Client: The target is an MPT63 family protein from unclassified Mycobacterium, possibly one domain of it. The binder is an 84-residue minibinder.
Target sequence: MTFTTTTVQAALSATGIAGASIFMAATAAANVQGFGATEQAIDGPLITDYTVSNLRPSDATIPGFQPAGQLYQADVTAKSDAGSIQPQISRFMARAFNGTVYQVVNSGPVPNGLDPSPIDQGQQTSGELYFDVTGQRPVGVVYTDGADDFLVWTRHV
Starting binder sequence: NEEEEEEEVVEAIRFLGAEELPELLAEILKIQRKQPLSLDFLEKVYEAALELLEEGGDEDEDVKDEIKDLLFLIYAYIEIRRRQ

Structure prediction before any mutation:
């Protein structure tokens, strides 16, 4: 005896969730996207476009860093949309379903690492980010400055 | 009233088997993408689904991973709302 899709839809409709006319004219902030999408970090007059993709287990060796768990990596492109920007590597993390945080490995040079040097408006740079995964499988990558910006790349978007 | 209706959806999660949970979560997320659901509701959905996942025993690992992917998406929307 399994619930059918019809039963689930009836429960949603009874709450008014599916049929609600509650207005929200603007889409939710476009800061939850699928891997491969571009998201903007805004830092006063500075605007950086980040594209994160291909979160996966890594076989790389990082000189001077011994992972405690399974190393993961993701591809990142940073493009200046406004101003002279520095890619903010330390603001990236990978996250598991339960909120567990894996901070980016930033203890030294990493293979094909994203270059943190300033780039002028219209320029871009690409590279890799690494995460030491000691627990549950990471599902998404998050960029945050702890204040205004909270950008998410994940599956099923 | 709206709070009663939300509690009914959350309670429906507790009647589901793990194989049925991805469909419900996906439908909730479709609604959330078009119009923000209440933070309290999203939090209750997340907690109820997490409980079901933790109480599950021998479900297919692919099903568990799908639930985890969907829970992370709910978690992301919760985090964004908390920062606003």
């Amino acid at each position: 005896m399994t619930f059918t899709t019809t039963t689930v839809q009836a429960a949603l409709s009874a709450t008014g969730i599916a049929g609600a006319s509650i207005f929200m004219a603007a889409t939710a902030a476009a800061n939850v996207q699928g891997f491969g999408a571009t998201e903007q970090a805004i830092d006063g007059p500075l605007i950086t476009d980040y594209t994160v993709s291909n979160l996966r287990p890594s076989d790389a060796t990082i000189p001077g860093f011994q992972p405690a768990g399974q190393l993961y990596q993701a591809d990142v492109t940073a493009k200046s949309d406004a101003g002279s920007i520095q890619p903010q590597i330390s603001r990236f993390m990978a996250r598991a379903f339960n909120g567990t945080v894996y901070q980016v490995v930033n203890s030294g040079p990493v293979p094909n690492g994203l270059d943190p040097s300033p780039i002028d408006q219209g320029q871009q740079t690409s590279g890799e980010l690494y995460f030491d995964v000691t627990g549950q499988r990471p599902v998404g990558v998050v960029y945050t400055d702890g204040a205004d910006d909270f950008l998410v790349w994940t599956r099923h978007v | 009233n709206e709070e009663e209706e939300e509690e009914e959806v959350v309670e429906a999660i507790r009647f589901l088997g793990a194989e049925e949970l991805p469909e419900l979560l996906a439908e909730i997320l479709k609604i959330q993408r078009k119009q923000p659901l209440s933070l309290d509701f999203l939090e209750k959905v997340y907690e109820a689904a997490l409980e079901l996942l933790e109480e599950g025993g021998d479900e297919d690992e692919d099903v568990k991973d799908e639930i985890k992917d969907l829970l992370f998406l709910i978690y992301a929307y919760i985090e964004i709302r908390r920062r606003q």
What does the site look like?

Consultant: Two target helices offer small and greasy residues, including V8, L12, A25 and A28. Beside them, strands and loops present R95, F97, R137, V139, F150, V152, T154 and R155. Binder helix 4 covers much of this second area, with F72 on the strands and D65 and D69 facing arginines. Helices 1 and 2 lie mostly against the target's helices. No assay stands behind any of this: the structures are computed, and every effect on binding is a model's prediction.

Client: Start with L24I+D69Q, in binder helices 2 and 4. Gain, loss or no change?

Consultant: Loss, by prediction. Binder L24 touches target V8 and L12; I24 keeps only V8. D69 forms salt bridges with R137 and R155, hydrogen-bonds to H156 and touches V139. Q69 hydrogen-bonds to T154 and the backbone of R155 instead. Glutamine has no charge to offer the arginines, which probably hurts, though the two substitutions aren't separated. The parent sequence stays as it was.

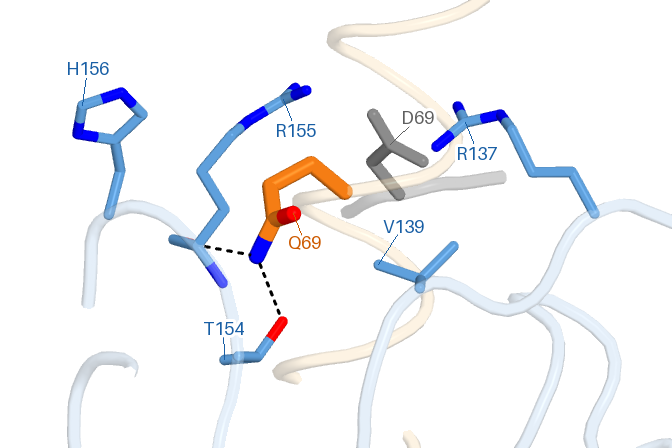
Close-up of D69Q, with the old side chain gray, the new one orange, and target residues R137, V139, T154, R155 and H156 blue. Dashes in these pictures mark polar contacts in a single prediction; the discussion ignores those that don't recur across predictions.

Client: Next, E8H+K68Y, in helices 1 and 4. In what direction, if any, would it move binding to the target?

Consultant: Downward, and by a large predicted margin. E8 only grazes target A14 and T15, and H8 settles on nothing. K68 lies against F97 and hydrogen-bonds to Q136; Y68 keeps F97 but loses Q136. Elsewhere, L53 leaves F97 and I80 leaves V32. These losses look too modest to explain so large a drop. The parent sequence is unchanged.

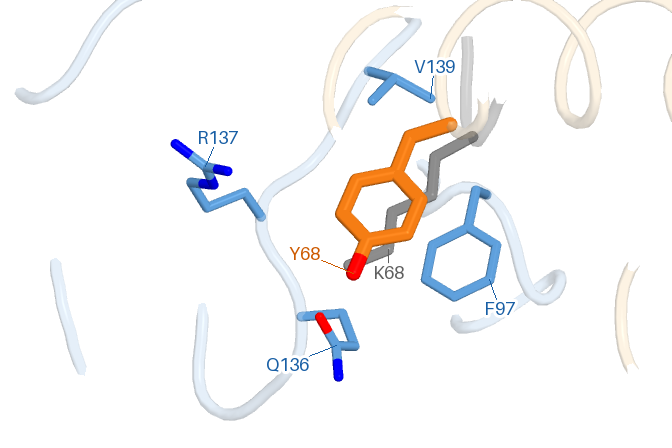
Close-up of K68Y beside target residues F97, Q136, R137 and V139.

Client: Now two neighbors on helix 4, K68E+D69T. Would this variant be a stronger or a weaker candidate for binding?

Consultant: Weaker, it seems, and the predicted drop is large. E68 keeps F97 and gains a salt bridge with target R137, but loses Q136. T69 gives up both of D69's salt bridges, keeping contact with V139 and R155 and a hydrogen bond to R155. Binder D65 picks up a salt bridge with R155. Threonine's lack of charge is a likely cost that E68 doesn't repay. Neither substitution is kept.

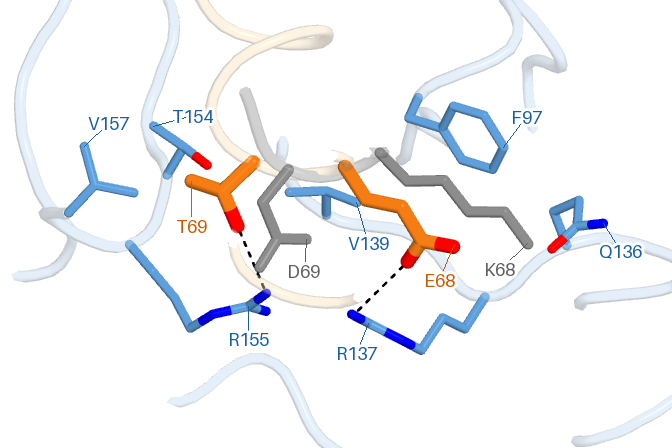
Close-up of K68E and D69T beside target residues F97, Q136, R137, V139, T154, R155 and V157.

Client: K68R+L73I is also on helix 4. Might it be expected to bind the target more poorly?

Consultant: No; it is predicted to bind better. R68 still lies against target F97, without K68's hydrogen bond to Q136. L73 touches V157, while I73 reaches H156 too. The whole binder shifts: P36 now meets S21 and A25, and A76 meets V32, while E5 and V9 leave T15. The contacts don't show which substitution helps. Both carry forward into a new parent sequence.

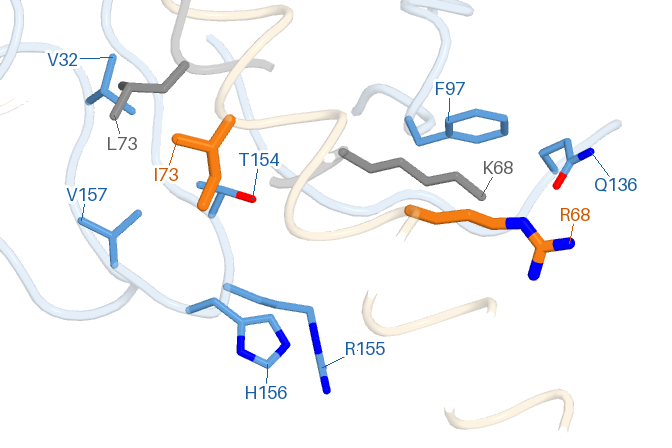
Close-up of K68R and L73I beside target residues V32, F97, Q136, T154, R155, H156 and V157.

Client: On that parent, F72L+I80L changes two greasy residues of helix 4. An improvement or a regression?

Consultant: A regression, and a large one by prediction. F72 spans target R95, F97, V139, G140, V152 and T154; L72 keeps all but F97. I80 touches F150, and L80 adds N31. The binder shifts again, and P36 loses S21 and A25. Leucine is smaller than phenylalanine and not aromatic, so it may fill the strand surface less well, but I80L could contribute. Both are dropped.

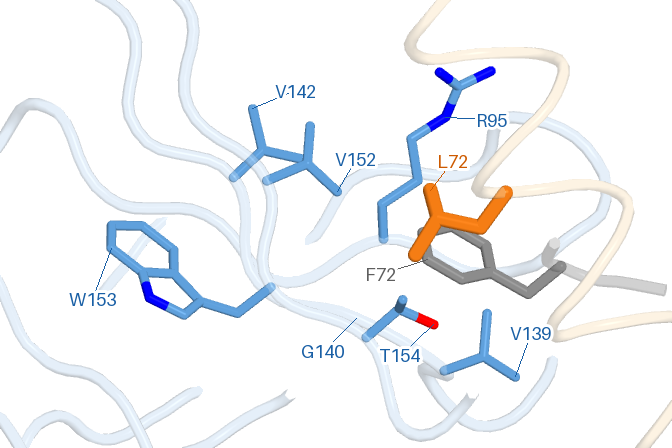
Close-up of F72L beside target residues R95, V139, G140, V142, V152, W153 and T154.

Client: Turning to helix 2, what about L24Y+E27M: gain, loss or no change?

Consultant: No change is predicted. In this parent, L24 rests on target F3; Y24 moves to V8. E27 has no lasting contact, and M27 finds T5. The R33 side chain also gains a hydrogen bond to the backbone of V32. One greasy contact seems to replace another at position 24, and the extras bring no predicted benefit. The parent sequence stands.

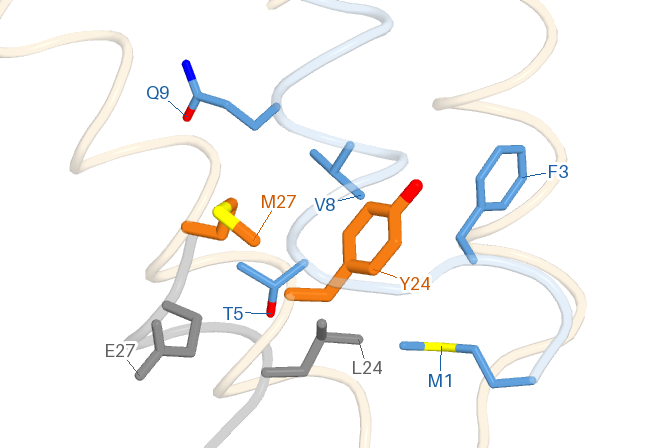
Close-up of L24Y and E27M beside target residues M1, F3, T5, V8 and Q9.

Client: L24F+Y75K pairs helix 2 with helix 4. In what direction, if any, would it move binding?

Consultant: No direction; predicted binding stays put. F24 keeps target F3 and adds V8. Y75 hydrogen-bonds to R95 and touches R95 and G99; K75 touches N98 and G99 instead. Lysine and R95 are both positive, so losing that contact is unsurprising. Binder E79 now forms a salt bridge with R95, which may compensate. Neither substitution is adopted.

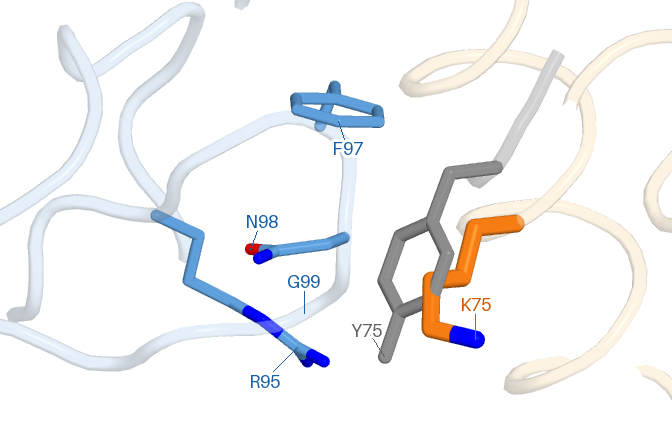
Close-up of Y75K beside target residues R95, F97, N98 and G99.

Client: E6Y is on helix 1 and Q35L in the loop after helix 2. Is the E6Y+Q35L variant a stronger or a weaker candidate?

Consultant: Neither; the two are predicted to be equivalent. E6 only brushes target A11, whereas Y6 rests on L12 and T15. Q35 skims L12 and A25, whereas L35 settles on I17. Binder I31 also gains Q9. That is more greasy contact for no predicted gain, and the contacts don't say why. The parent sequence remains.

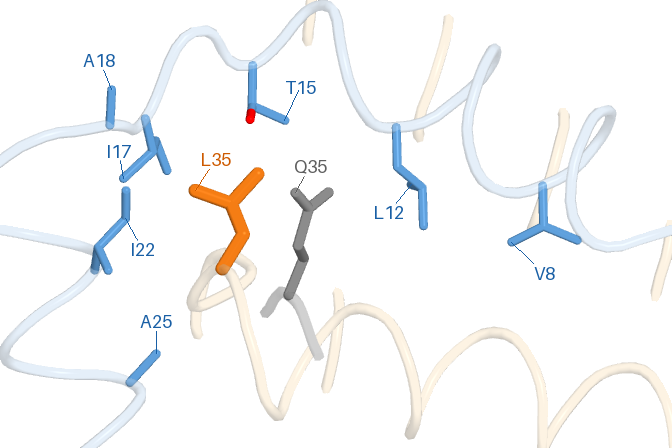
Close-up of Q35L beside target residues V8, L12, T15, I17, A18, I22 and A25.

Client: The same loop position comes up in Q35R+Y75L. Might this variant bind more poorly?

Consultant: No; better binding is predicted. The R35 side chain hydrogen-bonds to the backbone of target L12. L75 gives up Y75's hydrogen bond to R95 and makes only light contact there. E79 now pairs with R95, as it does with Y75K, perhaps because the tyrosine is gone. R33 also gains the backbone of V32, while D69 loses R155 and F72 loses F97. Credit can't be divided, and both substitutions join the parent sequence.

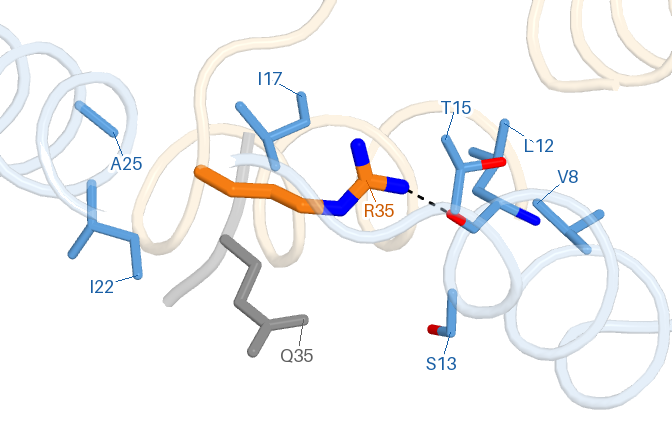
Close-up of Q35R beside target residues V8, L12, S13, T15, I17, I22 and A25.

Client: From there, consider Q32F+D69N, in helices 2 and 4. Improvement or regression?

Consultant: A regression, by prediction. Q32 skims target A25, and F32 finds A28. D69 holds a salt bridge with R137 and touches V139; N69 only grazes V139 and R155. D65 loses its backbone hydrogen bond to R137, and R33 loses V32. Asparagine is uncharged, so weaker pairing with R137 is a plausible cause, though Q32F isn't ruled out. The parent sequence stays.

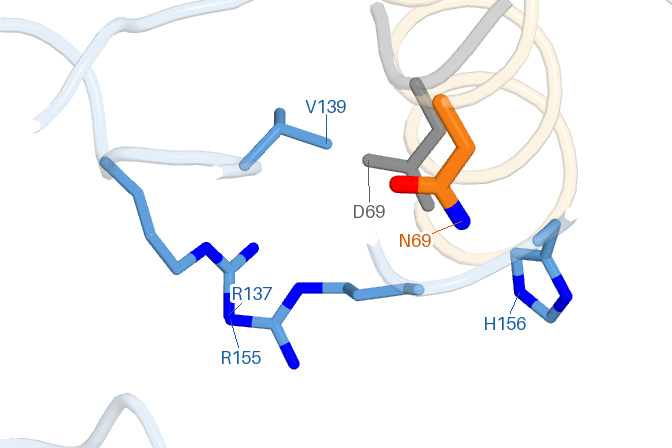
Close-up of D69N beside target residues R137, V139, R155 and H156.

Client: K30R+R68E keeps one charge and reverses another. Gain, loss or no change?

Consultant: No change, as modelled. Neither K30 nor R30 has a lasting target contact. E68 keeps R68's contact with target F97 and adds a salt bridge with R137. Since D65 and D69 already pair with R137, a third acid may add little. Neither substitution is carried forward.

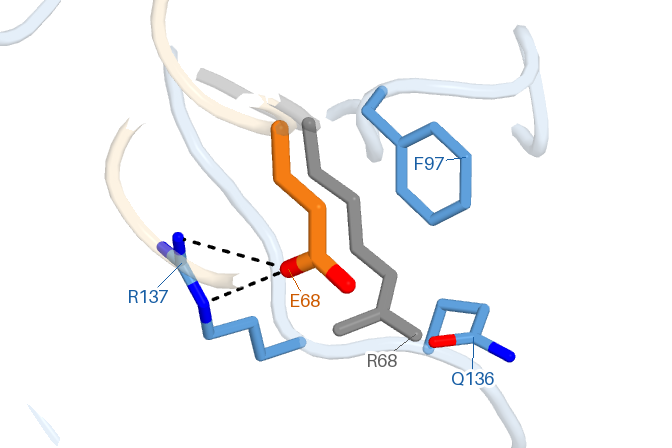
Close-up of R68E beside target residues F97, Q136 and R137.

Client: E2M+D69F puts greasy side chains on helices 1 and 4. In what direction would binding move?

Consultant: Downward, with a large predicted loss. E2 touches target T15; M2 touches nothing steadily. F69 reaches R155 and V157 but abandons R137 and V139. The binder shifts, R35 trades the backbone of L12 for that of I17, and R33 loses V32. Phenylalanine can't replace the salt bridge to R137, a likely part of the cost. The parent sequence is kept.

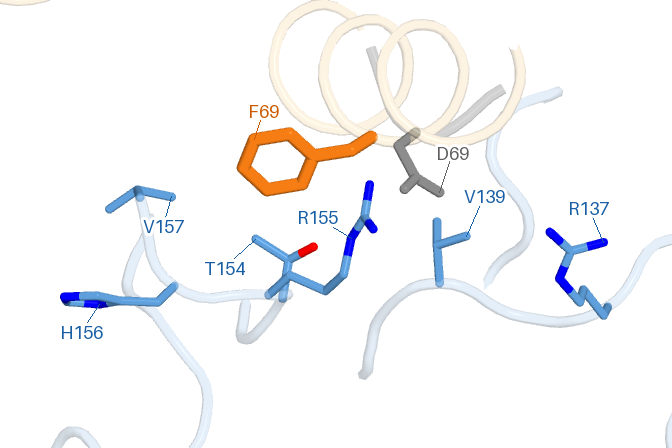
Close-up of D69F beside target residues R137, V139, T154, R155, H156 and V157.

Client: D69N+A76S places two small polar residues on helix 4. Stronger or weaker?

Consultant: Neither; predicted binding is equivalent. N69 touches target R155 but loses the salt bridge with R137, and D65 loses its backbone hydrogen bond there. S76 keeps A76's contact with V152, adds V32 and hydrogen-bonds to R95. F72's backbone also bonds to R95. Gains around R95 may offset losses at R137. The parent sequence doesn't change.

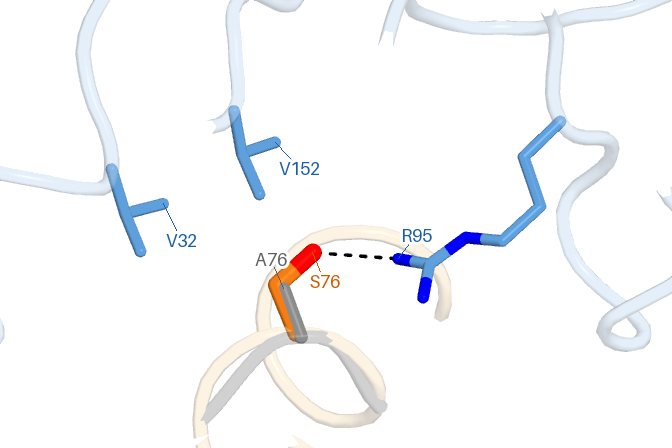
Close-up of A76S beside target residues V32, R95 and V152.

Client: R68E returns with a helix 1 change, as E5S+R68E. Might it bind more poorly?

Consultant: No; predicted binding is similar. S5 keeps E5's contact with target A11 and adds a side-chain hydrogen bond to its backbone. E68 again touches F97 and pairs with R137. As before, R137 already has acidic partners, so the extra one may be redundant. Neither substitution is taken up.

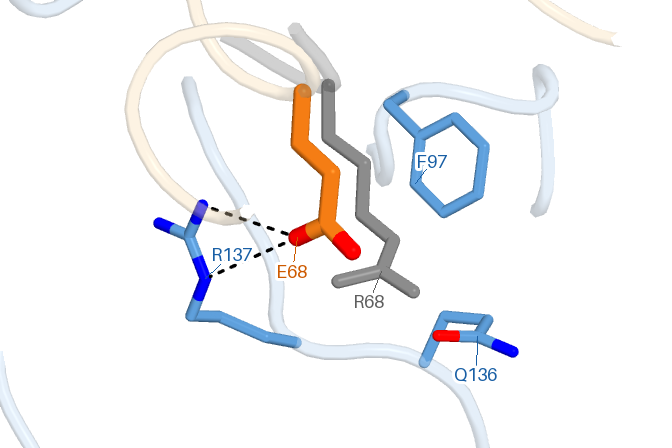
Close-up of R68E, from the variant with E5S, beside target residues F97, Q136 and R137.

Client: E19K+E27L alters two acids on helix 2. Improvement or regression?

Consultant: Neither; it is predicted to perform on par. Position 19 has no steady target contact either way. E27 now touches target T5, V8 and Q9 and hydrogen-bonds to Q9; L27 touches Q9 and L12. Greasy contact with L12 may make up for the lost polar one. The parent sequence holds.

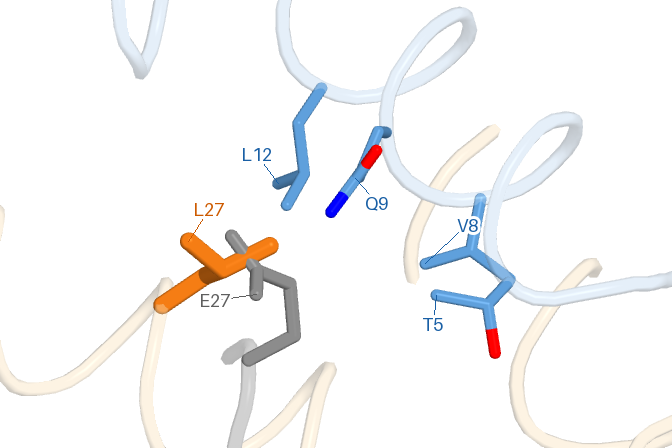
Close-up of E27L beside target residues T5, V8, Q9 and L12.

Client: And A76S+R81L, both on helix 4: gain, loss or no change?

Consultant: No change in predicted binding. S76 again touches target V32 and V152 and hydrogen-bonds to R95, while position 81 stays without steady contact. F72's backbone also bonds to R95, and Y77 gains A29. The contacts don't explain why these additions bring no benefit. The parent sequence is retained.

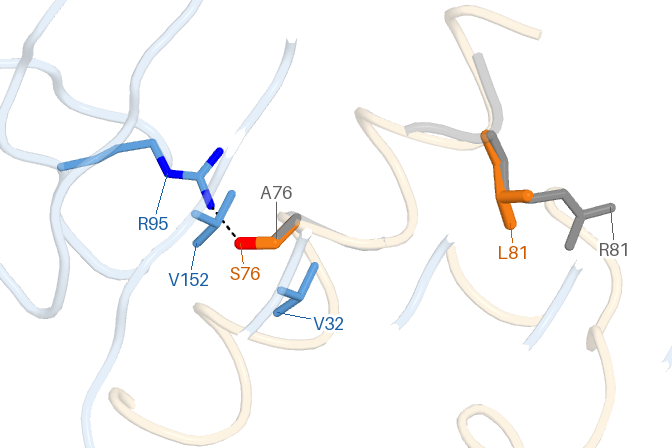
Close-up of A76S and R81L beside target residues V32, R95 and V152.

Client: Which sequence is best overall, then?

Consultant: The variant carrying K68R, L73I, Q35R and Y75L, which is predicted to bind better than the starting binder.
Final binder sequence: NEEEEEEEVVEAIRFLGAEELPELLAEILKIQRKRPLSLDFLEKVYEAALELLEEGGDEDEDVKDEIRDLLFIILAYIEIRRRQ

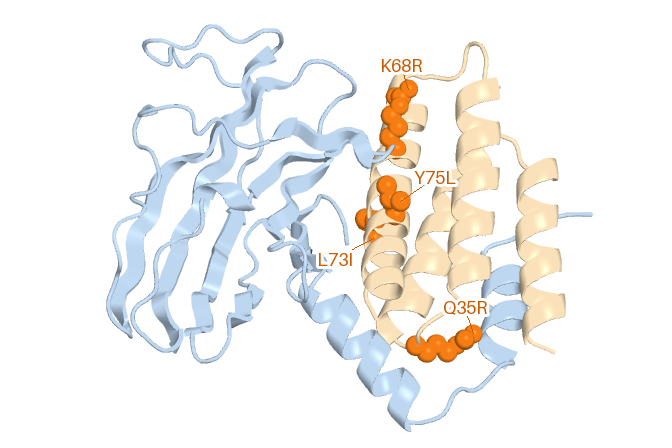
The whole final complex, with the target pale blue, the binder pale orange, and the side chains that differ from the start shown as orange spheres.

Client: What does this target want from a binder?

Consultant: The predictions favor an acid at binder position 69, facing target R137. Glutamine, threonine and phenylalanine there all come with predicted losses, as does asparagine beside Q32F; asparagine with A76S is neutral. Every one of those tests includes a second substitution, so the case is strong but not isolated.

They also favor keeping F72 as a large aromatic across R95, V139, V152 and T154, though F72L is tested only with I80L. Position 68 should keep its contact with F97. Arginine appears in a predicted gain, and glutamate is neutral twice while D69 is present; tyrosine appears in a large predicted loss.

Position 35 suits arginine, which reaches the backbone of L12, and position 75 suits leucine, with E79 free to pair with R95. Those two arrive together, as do K68R and L73I, so their shares are unknown. Position 24 accepts leucine, phenylalanine or tyrosine against F3 and V8, and position 27 tolerates acidic or greasy residues.

Avoid removing the negative charge at 69 or trimming F72, and don't count on added contacts alone: many variants gain them with no predicted improvement.